# Nanobody design against proteasome 26S subunit, non-ATPase 5

Target sequence: MRIGYQAKNASTELKIRCLDAVSSLLYLPPEQQTDDLLRMTESWFSSLSQDPLELFRGISSQPFPELHCAALKVFTAIANQPWAQKLMFNSPGFVEYVMDRSVERDKASKDAKYELVKALANSKTIAEIFGNPNYLRLRTYLSEGPYYVKPVSTTAVEGAE

Starting nanobody, numbered sequentially along the chain: QVQLQESGGGLVQTGGSLRLSCKASGRISRFDLMAWSRQAPGKQREFVASIDWSNDRTYYSGSVKGRFTVSRDNAKETVYLQMNDLKPEDSAVYYCAALSASGSLDEEVLSAYWGRGTQVTVSS

Co-folded model of the target and the binder:
């Protein structure tokens, strides 16, 4: 069985399947991360557009949770690769996008974001590339879990005892 | 519409060889890359080998480098994976994938194609 699509009229489902293919092709488990394969995945990612991080962020902003999740899966596939971490760190606003829990509103999207955070936080190179403050933000995100809601302070009134 | 047809899987003894084929039912020269991946039961899908269509550069995972060779035959519109010196840990379902980009993903012209997979079983 083969999966072939006519691209013009099945765009959302086709985009999801394309994103899944991209994720599968870019993913390297840590034991496969030779210099040669890291150069390969970097080259492929760079060829997808002039700014592939913003391409996938743009796709994720469309009003379909499945598309959002598929775009996060692309980021997760490359999250433990040092070249991708450098690209993410140097892309304006990207780290804040990763840390921002309010972007995801449904369970599947929260789960997908958590997998991205976990992949980043567990990388051996993330503290060096993102810096220690951002590494600690990732670790805090992990410890709080995918569904954490920041409590509203009930002690905001001055002098409450 | 483009279809990918995989063949050549089967049962083989340790140390044996198999050649997998992935035939496209369209012009294969429209693809930017073609790749082989595999998935063993209970494991994540992993990269095996790829060929970049624009420059014929090939890439291999460390576990198969030196034993597997990816190639193409434009006349037959086919990509091959020659697998030599097979080991039990090579047992998996092997998938062929192709990615064709004639624009950006947000322009709805990107196509991804998958084979359904072919089983390779290496016995001791």
């Amino acid at each position: 069985m083969r999966i072939g699509y006519q691209a013009k009229n099945a765009s959302t489902e086709l985009k999801i399947r394309c994103l899944d293919a991209v994720s599968s092709l870019l993913y390297l488990p840590p034991e496969q991360q030779t210099d040669d394969l890291l150069r390969m995945t970097e080259s492929w990612f760079s060829s997808l557009s002039q700014d592939p991080l913003e391409l996938f962020r743009g796709i994720s902003s469309q009003p379909f949770p499945e598309l959002h999740c598929a775009a996060l899966k692309v980021f997760t596939a490359i999250a433990n690769q040092p070249w991708a971490q450098k690209l993410m760190f140097n892309s304006p606003g990207f780290v804040e996008y990763v840390m921002d829990r309010s972007v995801e509103r449904d369970k599947a999207s929260k789960d997908a974001k958590y997998e991205l955070v976990k992949a980043l936080a567990n990388s051996k190179t993330i503290a060096e590339i993102f810096g220690n403050p951002n590494y600690l933000r990732l670790r805090t995100y992990l410890s709080e879990g995918p569904y954490y809601v920041k409590p509203v302070s009930t002690t905001a009134v001055e002098g409450a005892e | 519409q483009v279809q990918l047809q995989e063949s050549g899987g089967g049962l083989v003894q340790t140390g044996g060889s198999l050649r997998l084929s992935c035939k496209a039912s369209g012009r294969i020269s429209r693809f930017d890359l073609m790749a082989w991946s595999r998935q063993a039961p209970g494991k994540q899908r992993e990269f095996v080998a790829s060929i970049d269509w624009s420059n014929d550069r090939t890439y291999y995972s460390g576990s198969v480098k030196g034993r597997f060779t990816v190639s193409r035959d434009n006349a037959k519109e086919t990509v091959y994976l020659q697998m030599n010196d097979l080991k039990p840990e090579d047992s998996a379902v092997y998938y062929c994938a192709a990615l064709s980009a004639s624009g950006s993903l947000d322009e709805e012209v990107l196509s991804a194609y998958w084979g359904r997979g072919t089983q390779v079983t290496v016995s001791s």

All structures and effects described here are computed predictions, and none comes from a binding measurement.

## 1. Leu110Ile

Leu110Ile, in the binder's CDR3, is predicted to be beneficial. The leucine packs against the target's Cys18, whereas isoleucine also reaches Leu55 and Phe56. The binder shifts, and its framework Trp114 gains contact with target Leu25. Fuller engagement of these hydrophobic helix residues probably explains the gain, and the variant becomes the baseline.

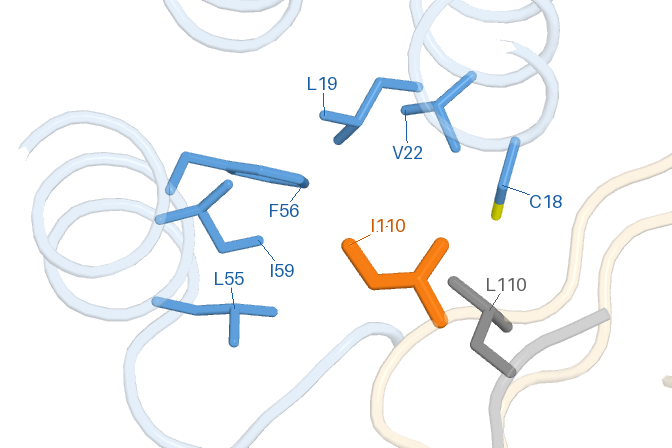
Leu110Ile beside target Cys18, Leu55 and Phe56, with the old side chain in gray, the new one in orange and target residues in blue. Here and below, any dashes link polar atoms that lie close in one sampled model; the text goes by what most predictions agree on, which may be fewer bonds.

## 2. Asp52Glu

The CDR2 substitution Asp52Glu is predicted to stabilize the complex. Aspartate has no consistent target contact, while the longer glutamate just grazes the target's Ser43 and Trp44. Binder Ala97 meanwhile loses contact with target Leu25. The extra reach may help, though such light contact is an incomplete explanation. Glu52 is carried forward.

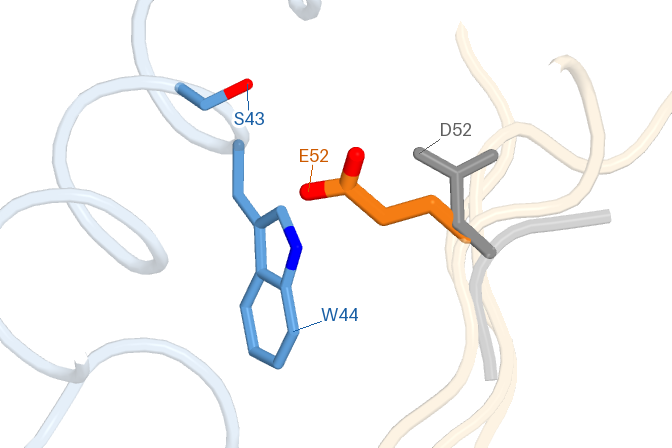
Asp52Glu with target Ser43 and Trp44.

## 3. Tyr59Val

Tyr59Val, also in CDR2, is predicted to be severely deleterious. The tyrosine lies against Asp36, Leu37 and Met40 of a target helix, and with valine no reliable binding arrangement emerges. A short, branched side chain probably cannot cover the same surface as the ring. The baseline keeps Tyr59.

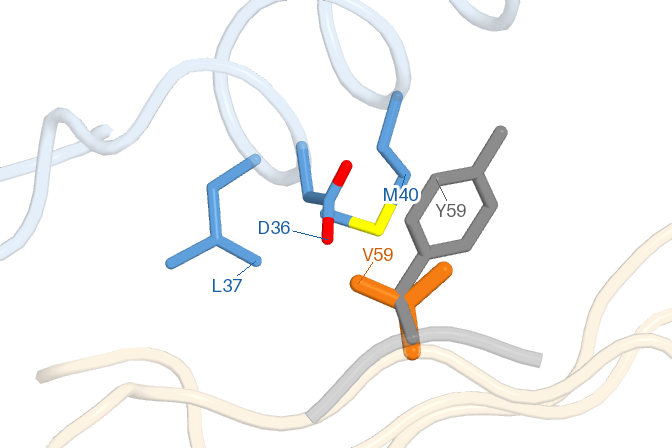
Tyr59Val with target Asp36, Leu37 and Met40.

## 4. Leu33Gly

In CDR1, Leu33Gly is predicted to destabilize the complex greatly. Leucine rests on the target's Trp44, but the glycine variant cannot be placed on the target with confidence. Removing the side chain likely uncovers the indole ring and may also loosen the binder's backbone. Leu33 stays.

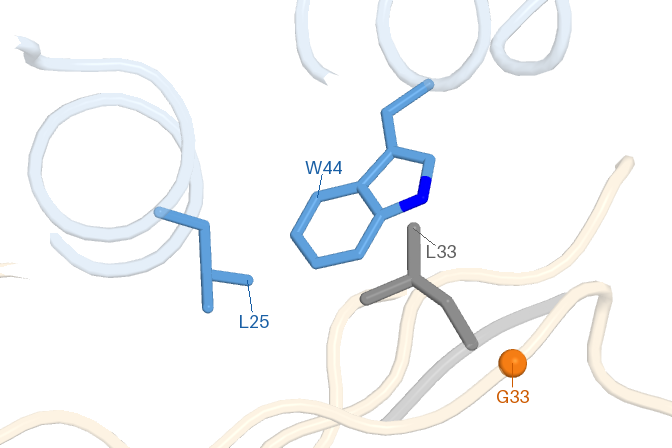
Leu33Gly with target Leu25 and Trp44.

## 5. Leu99Phe/Val109Leu

The CDR3 pair Leu99Phe/Val109Leu is predicted to be very harmful. Binder Leu99 contacts target Leu25 and Leu48, and phenylalanine adds Val22 and Trp44. At position 109, leucine loses the contact that valine makes with target Gln6.

The binder moves and brings its Leu105 onto target Leu55, but it gives up the hydrogen bonds from its Gln44 to target Tyr27 and from its Phe47 backbone to target Gln32. Binder Ala112 also leaves target Ala21. The new packing seems not to repay these losses, although neither substitution can be blamed separately. The baseline is unchanged.

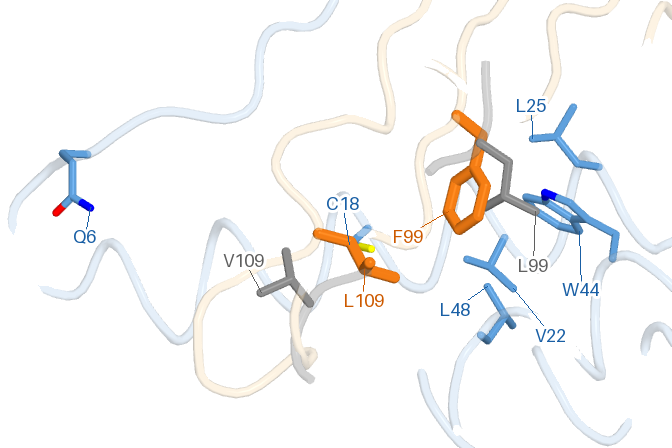
Leu99Phe/Val109Leu with target Gln6, Val22, Leu25, Trp44 and Leu48.

## 6. Ile110Tyr/Ala112Ser

Ile110Tyr/Ala112Ser is predicted to be strongly deleterious. In the current baseline, binder Ile110 sits against target Leu48 and Leu55, and binder Ala112 against target Ala21. The variant yields no dependable model of the complex. Each substitution brings a hydroxyl to a nonpolar contact, where burial without a hydrogen-bond partner would be costly, so either could be responsible. Neither is kept.

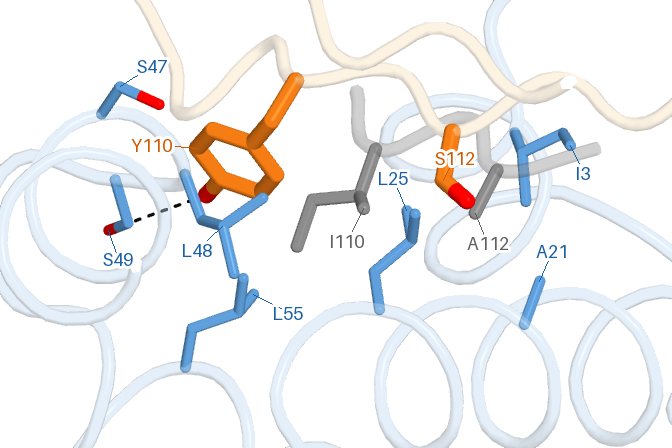
Ile110Tyr/Ala112Ser with target Ala21, Leu48 and Leu55.

## 7. Ile110Phe/Tyr113Phe

Together, Ile110Phe/Tyr113Phe are predicted to be helpful. Phe110 retains the isoleucine's contacts with target Leu48 and Leu55 and adds Ala7, Cys18, Val22 and Phe56. Binder residue 113 moves from target Ile3 to Gly4, and contact with target Leu25 passes from binder Leu99 to Ala97.

A ring that fills the hydrophobic pocket is the likeliest source of the gain, though the pairing leaves this unproven. It also suggests that ring size alone was not the problem in variant 6. Both substitutions enter the baseline.

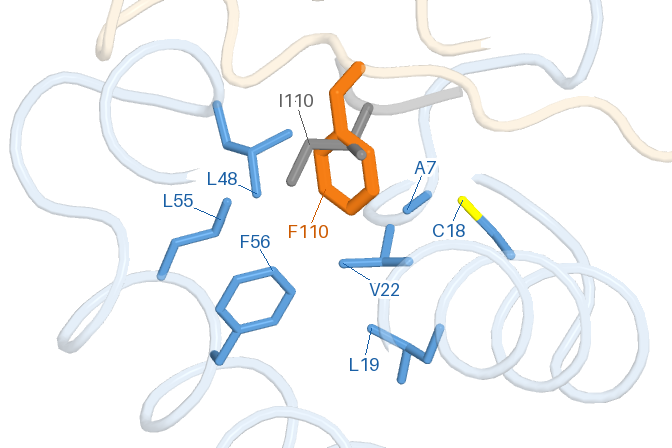
Ile110Phe with target Ala7, Cys18, Val22, Leu48, Leu55 and Phe56.

## 8. Tyr59Thr

Tyr59Thr is predicted to be harmful. Threonine keeps the tyrosine's contact with target Met40 but misses Asp36 and Leu37. As with valine, the side chain appears too short to span the patch, although the contacts do not explain why threonine costs less. Tyrosine remains in the baseline.

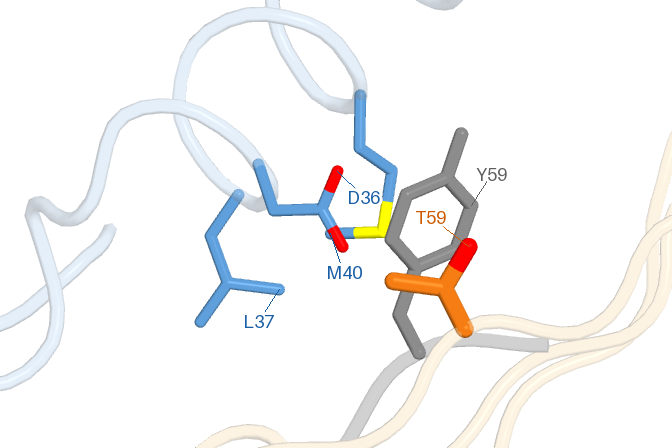
Tyr59Thr with target Asp36, Leu37 and Met40.

## 9. Tyr59Leu/Ala101Pro

Combining CDR2 and CDR3 changes, Tyr59Leu/Ala101Pro is predicted to destabilize the complex severely. Beforehand, binder Tyr59 covers target Asp36, Leu37 and Met40, and binder Ala101 brushes target Ser47. Afterwards, no binding mode can be assigned with confidence. Losing the ring would fit the other results at position 59, but proline could also distort CDR3. The pair is discarded.

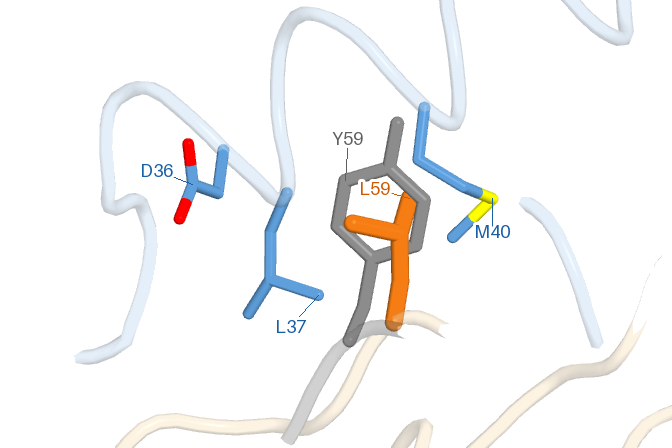
Tyr59Leu with target Asp36, Leu37 and Met40.

## 10. Leu99His

Leu99His is predicted to be highly deleterious. The binder's leucine packs against target Leu48, and histidine leaves the placement of the binder uncertain. A polar ring is probably a poor match for this nonpolar site. Since phenylalanine also belongs to an unfavorable variant, ring shape may matter too. The baseline retains Leu99.

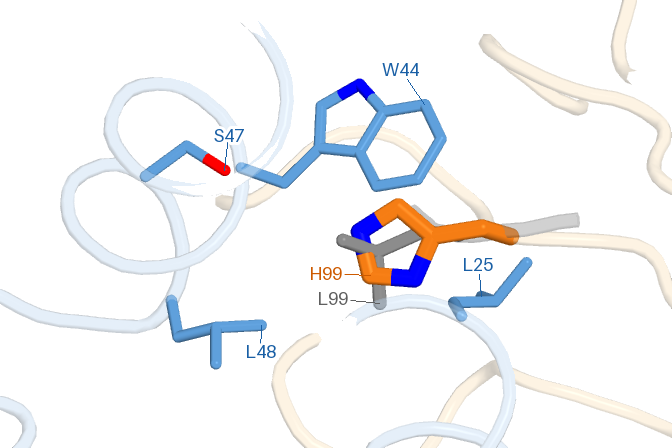
Leu99His with target Leu25, Trp44, Ser47 and Leu48.

## 11. Ser50Leu/Ser111Ile

The double substitution Ser50Leu/Ser111Ile is predicted to be very harmful. Ser50 in CDR2 lies against target Trp44, while Ser111 in CDR3 lightly touches target Arg2, Ile3, Tyr5 and Cys18. With both enlarged, there is no credible model of the bound state. Crowding at either site is plausible, and both serines stay.

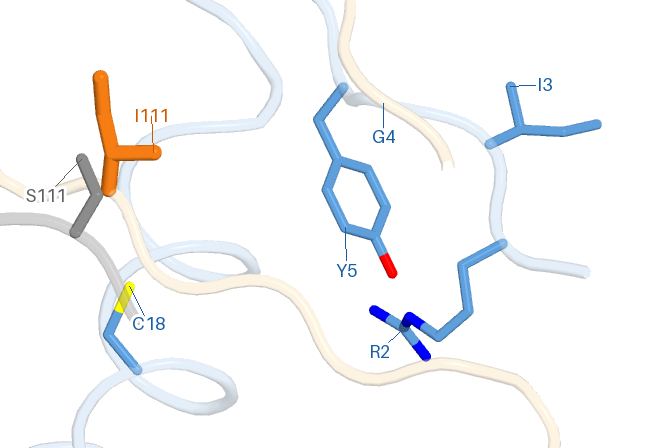
Ser111Ile with target Arg2, Ile3, Tyr5 and Cys18.

## 12. Ala101Glu

Ala101Glu is predicted to be neutral. The alanine's faint contact with target Ser47 disappears and the binder shifts, with glutamate finding no steady partner. This CDR3 position seems exposed enough to tolerate a charge without profiting from it. The baseline stands.

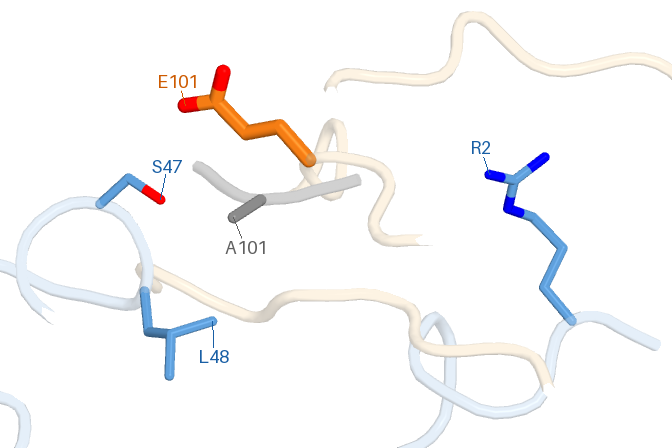
Ala101Glu with target Arg2, Ser47 and Leu48.

## 13. Ser102Gly

Ser102Gly, in CDR3, is predicted to be harmless but of no clear benefit. Neither serine nor glycine makes lasting contact with the target, so there is apparently little to lose here. The substitution is not adopted.

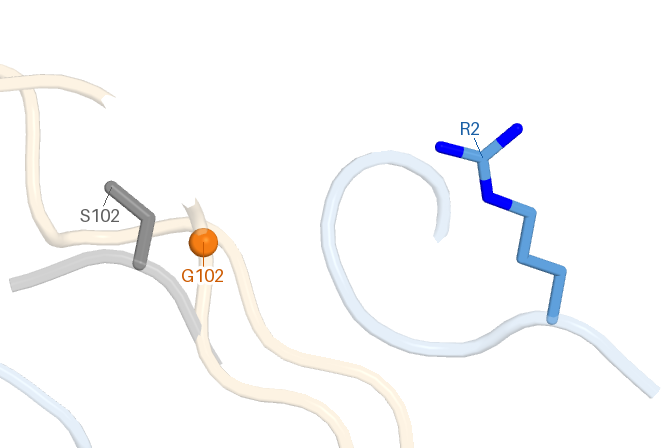
Ser102Gly with target Arg2.

## 14. Gly103His

Gly103His is predicted to leave the stability of the complex about the same. This CDR3 position has no consistent target contact before or after the change, and the added ring presumably sits in solvent. Gly103 is retained.

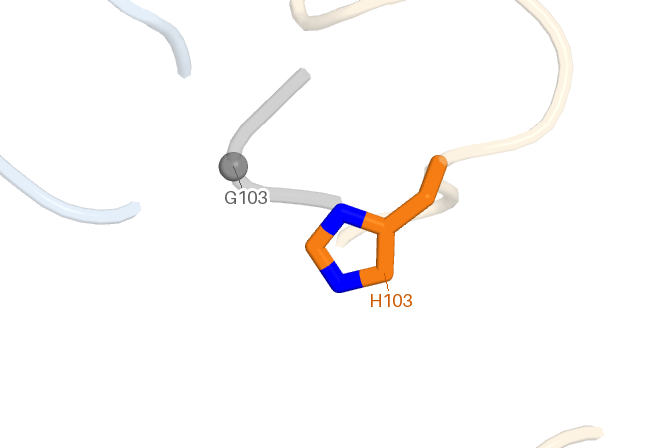
Gly103His, with the old binder overlaid on the new pose and no target residue near enough to draw.

## 15. Ser50Thr/Ser111Gly

Ser50Thr/Ser111Gly is predicted to be strongly deleterious. Thr50 still meets target Trp44, but Gly111 loses the serine's light contacts with the target's N-terminal residues and Cys18. The binder shifts, breaking the hydrogen bonds from its Phe47 backbone to target Gln32 and from its Glu52 to target Trp44. Its Tyr59 also leaves target Leu37.

Both variants that enlarge residue 50 fare badly, which would fit a tight space beside Trp44. Both also replace Ser111, however, so the cause is unresolved. The baseline is unchanged.

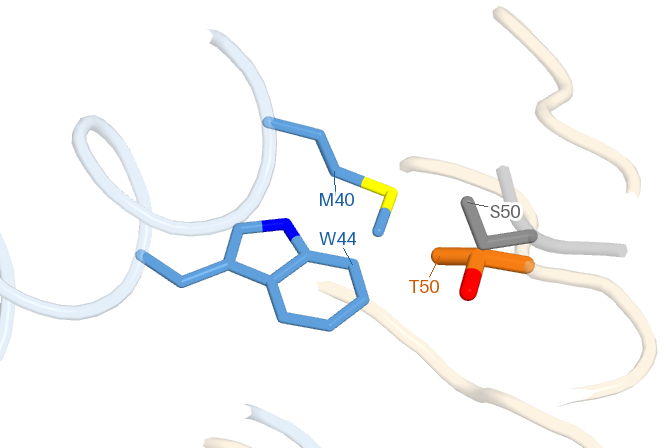
Ser50Thr with target Met40 and Trp44.

## 16. Ile28Val/Ala101Val

Ile28Val/Ala101Val is predicted to stabilize the complex. Residue 28 in CDR1 has no steady target contact in either form. Val101 packs against target Ser47, which alanine only skims. A compact nonpolar group may settle here where glutamate does not, though a contribution from Val28 cannot be excluded. Both substitutions are kept.

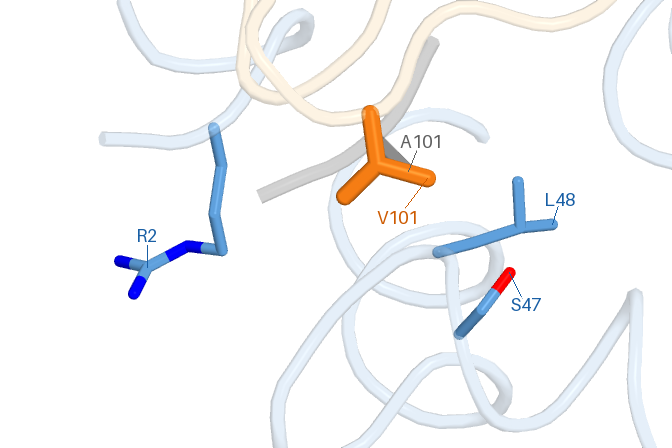
Ala101Val with target Arg2, Ser47 and Leu48.

## The resulting design

Variant 16 is the best design overall and carries Ile28Val/Asp52Glu/Ala101Val/Leu110Phe/Tyr113Phe relative to the start. Its interface is modelled with confidence, and its complex is predicted to be far more stable than the starting one.

Final sequence: QVQLQESGGGLVQTGGSLRLSCKASGRVSRFDLMAWSRQAPGKQREFVASIEWSNDRTYYSGSVKGRFTVSRDNAKETVYLQMNDLKPEDSAVYYCAALSVSGSLDEEVFSAFWGRGTQVTVSS

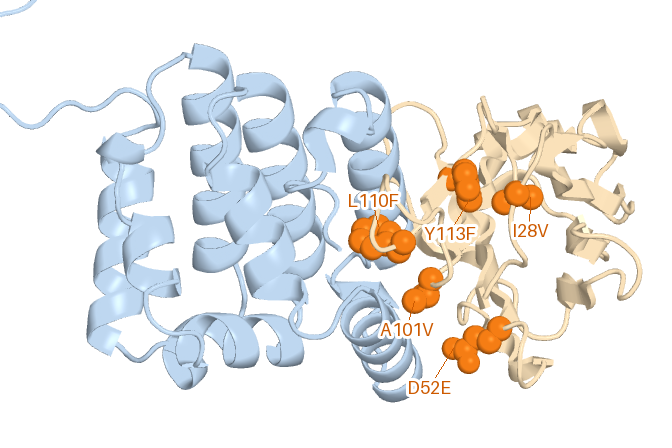
The whole final complex, with the target in pale blue, the binder in pale orange and side chains that differ from the start as orange spheres.

## What the target wants from a binder

The predictions favor hydrophobic coverage of the target's helices. Binder position 110 does best with a large nonpolar side chain, here phenylalanine, among target Cys18, Val22, Leu48, Leu55 and Phe56. Leucine suits binder position 99 against target Leu48, and a compact valine appears to suit position 101 against target Ser47. Binder Ala97, Ala112 and Trp114 cover the adjoining target Ala21, Ser24 and Leu25.

Around the target's Trp44, the favored arrangement has binder Leu33, small residues at 35 and 50, and Glu52 reaching in to form a hydrogen bond. Binder Tyr59 and Phe47 lay their rings over target Leu37 and Met40. The framework hydrogen bonds to target Tyr27 and Gln32 look worth preserving, since one or both disappear in very unfavorable variants.

The predictions argue against shortening binder Tyr59, removing the Leu33 side chain or placing histidine at 99. Paired changes also suggest caution with phenylalanine at 99, hydroxyls at 110 and 112, and replacing the serines at 50 and 111. Binder positions 102 and 103 tolerate the changes tried, with no predicted gain.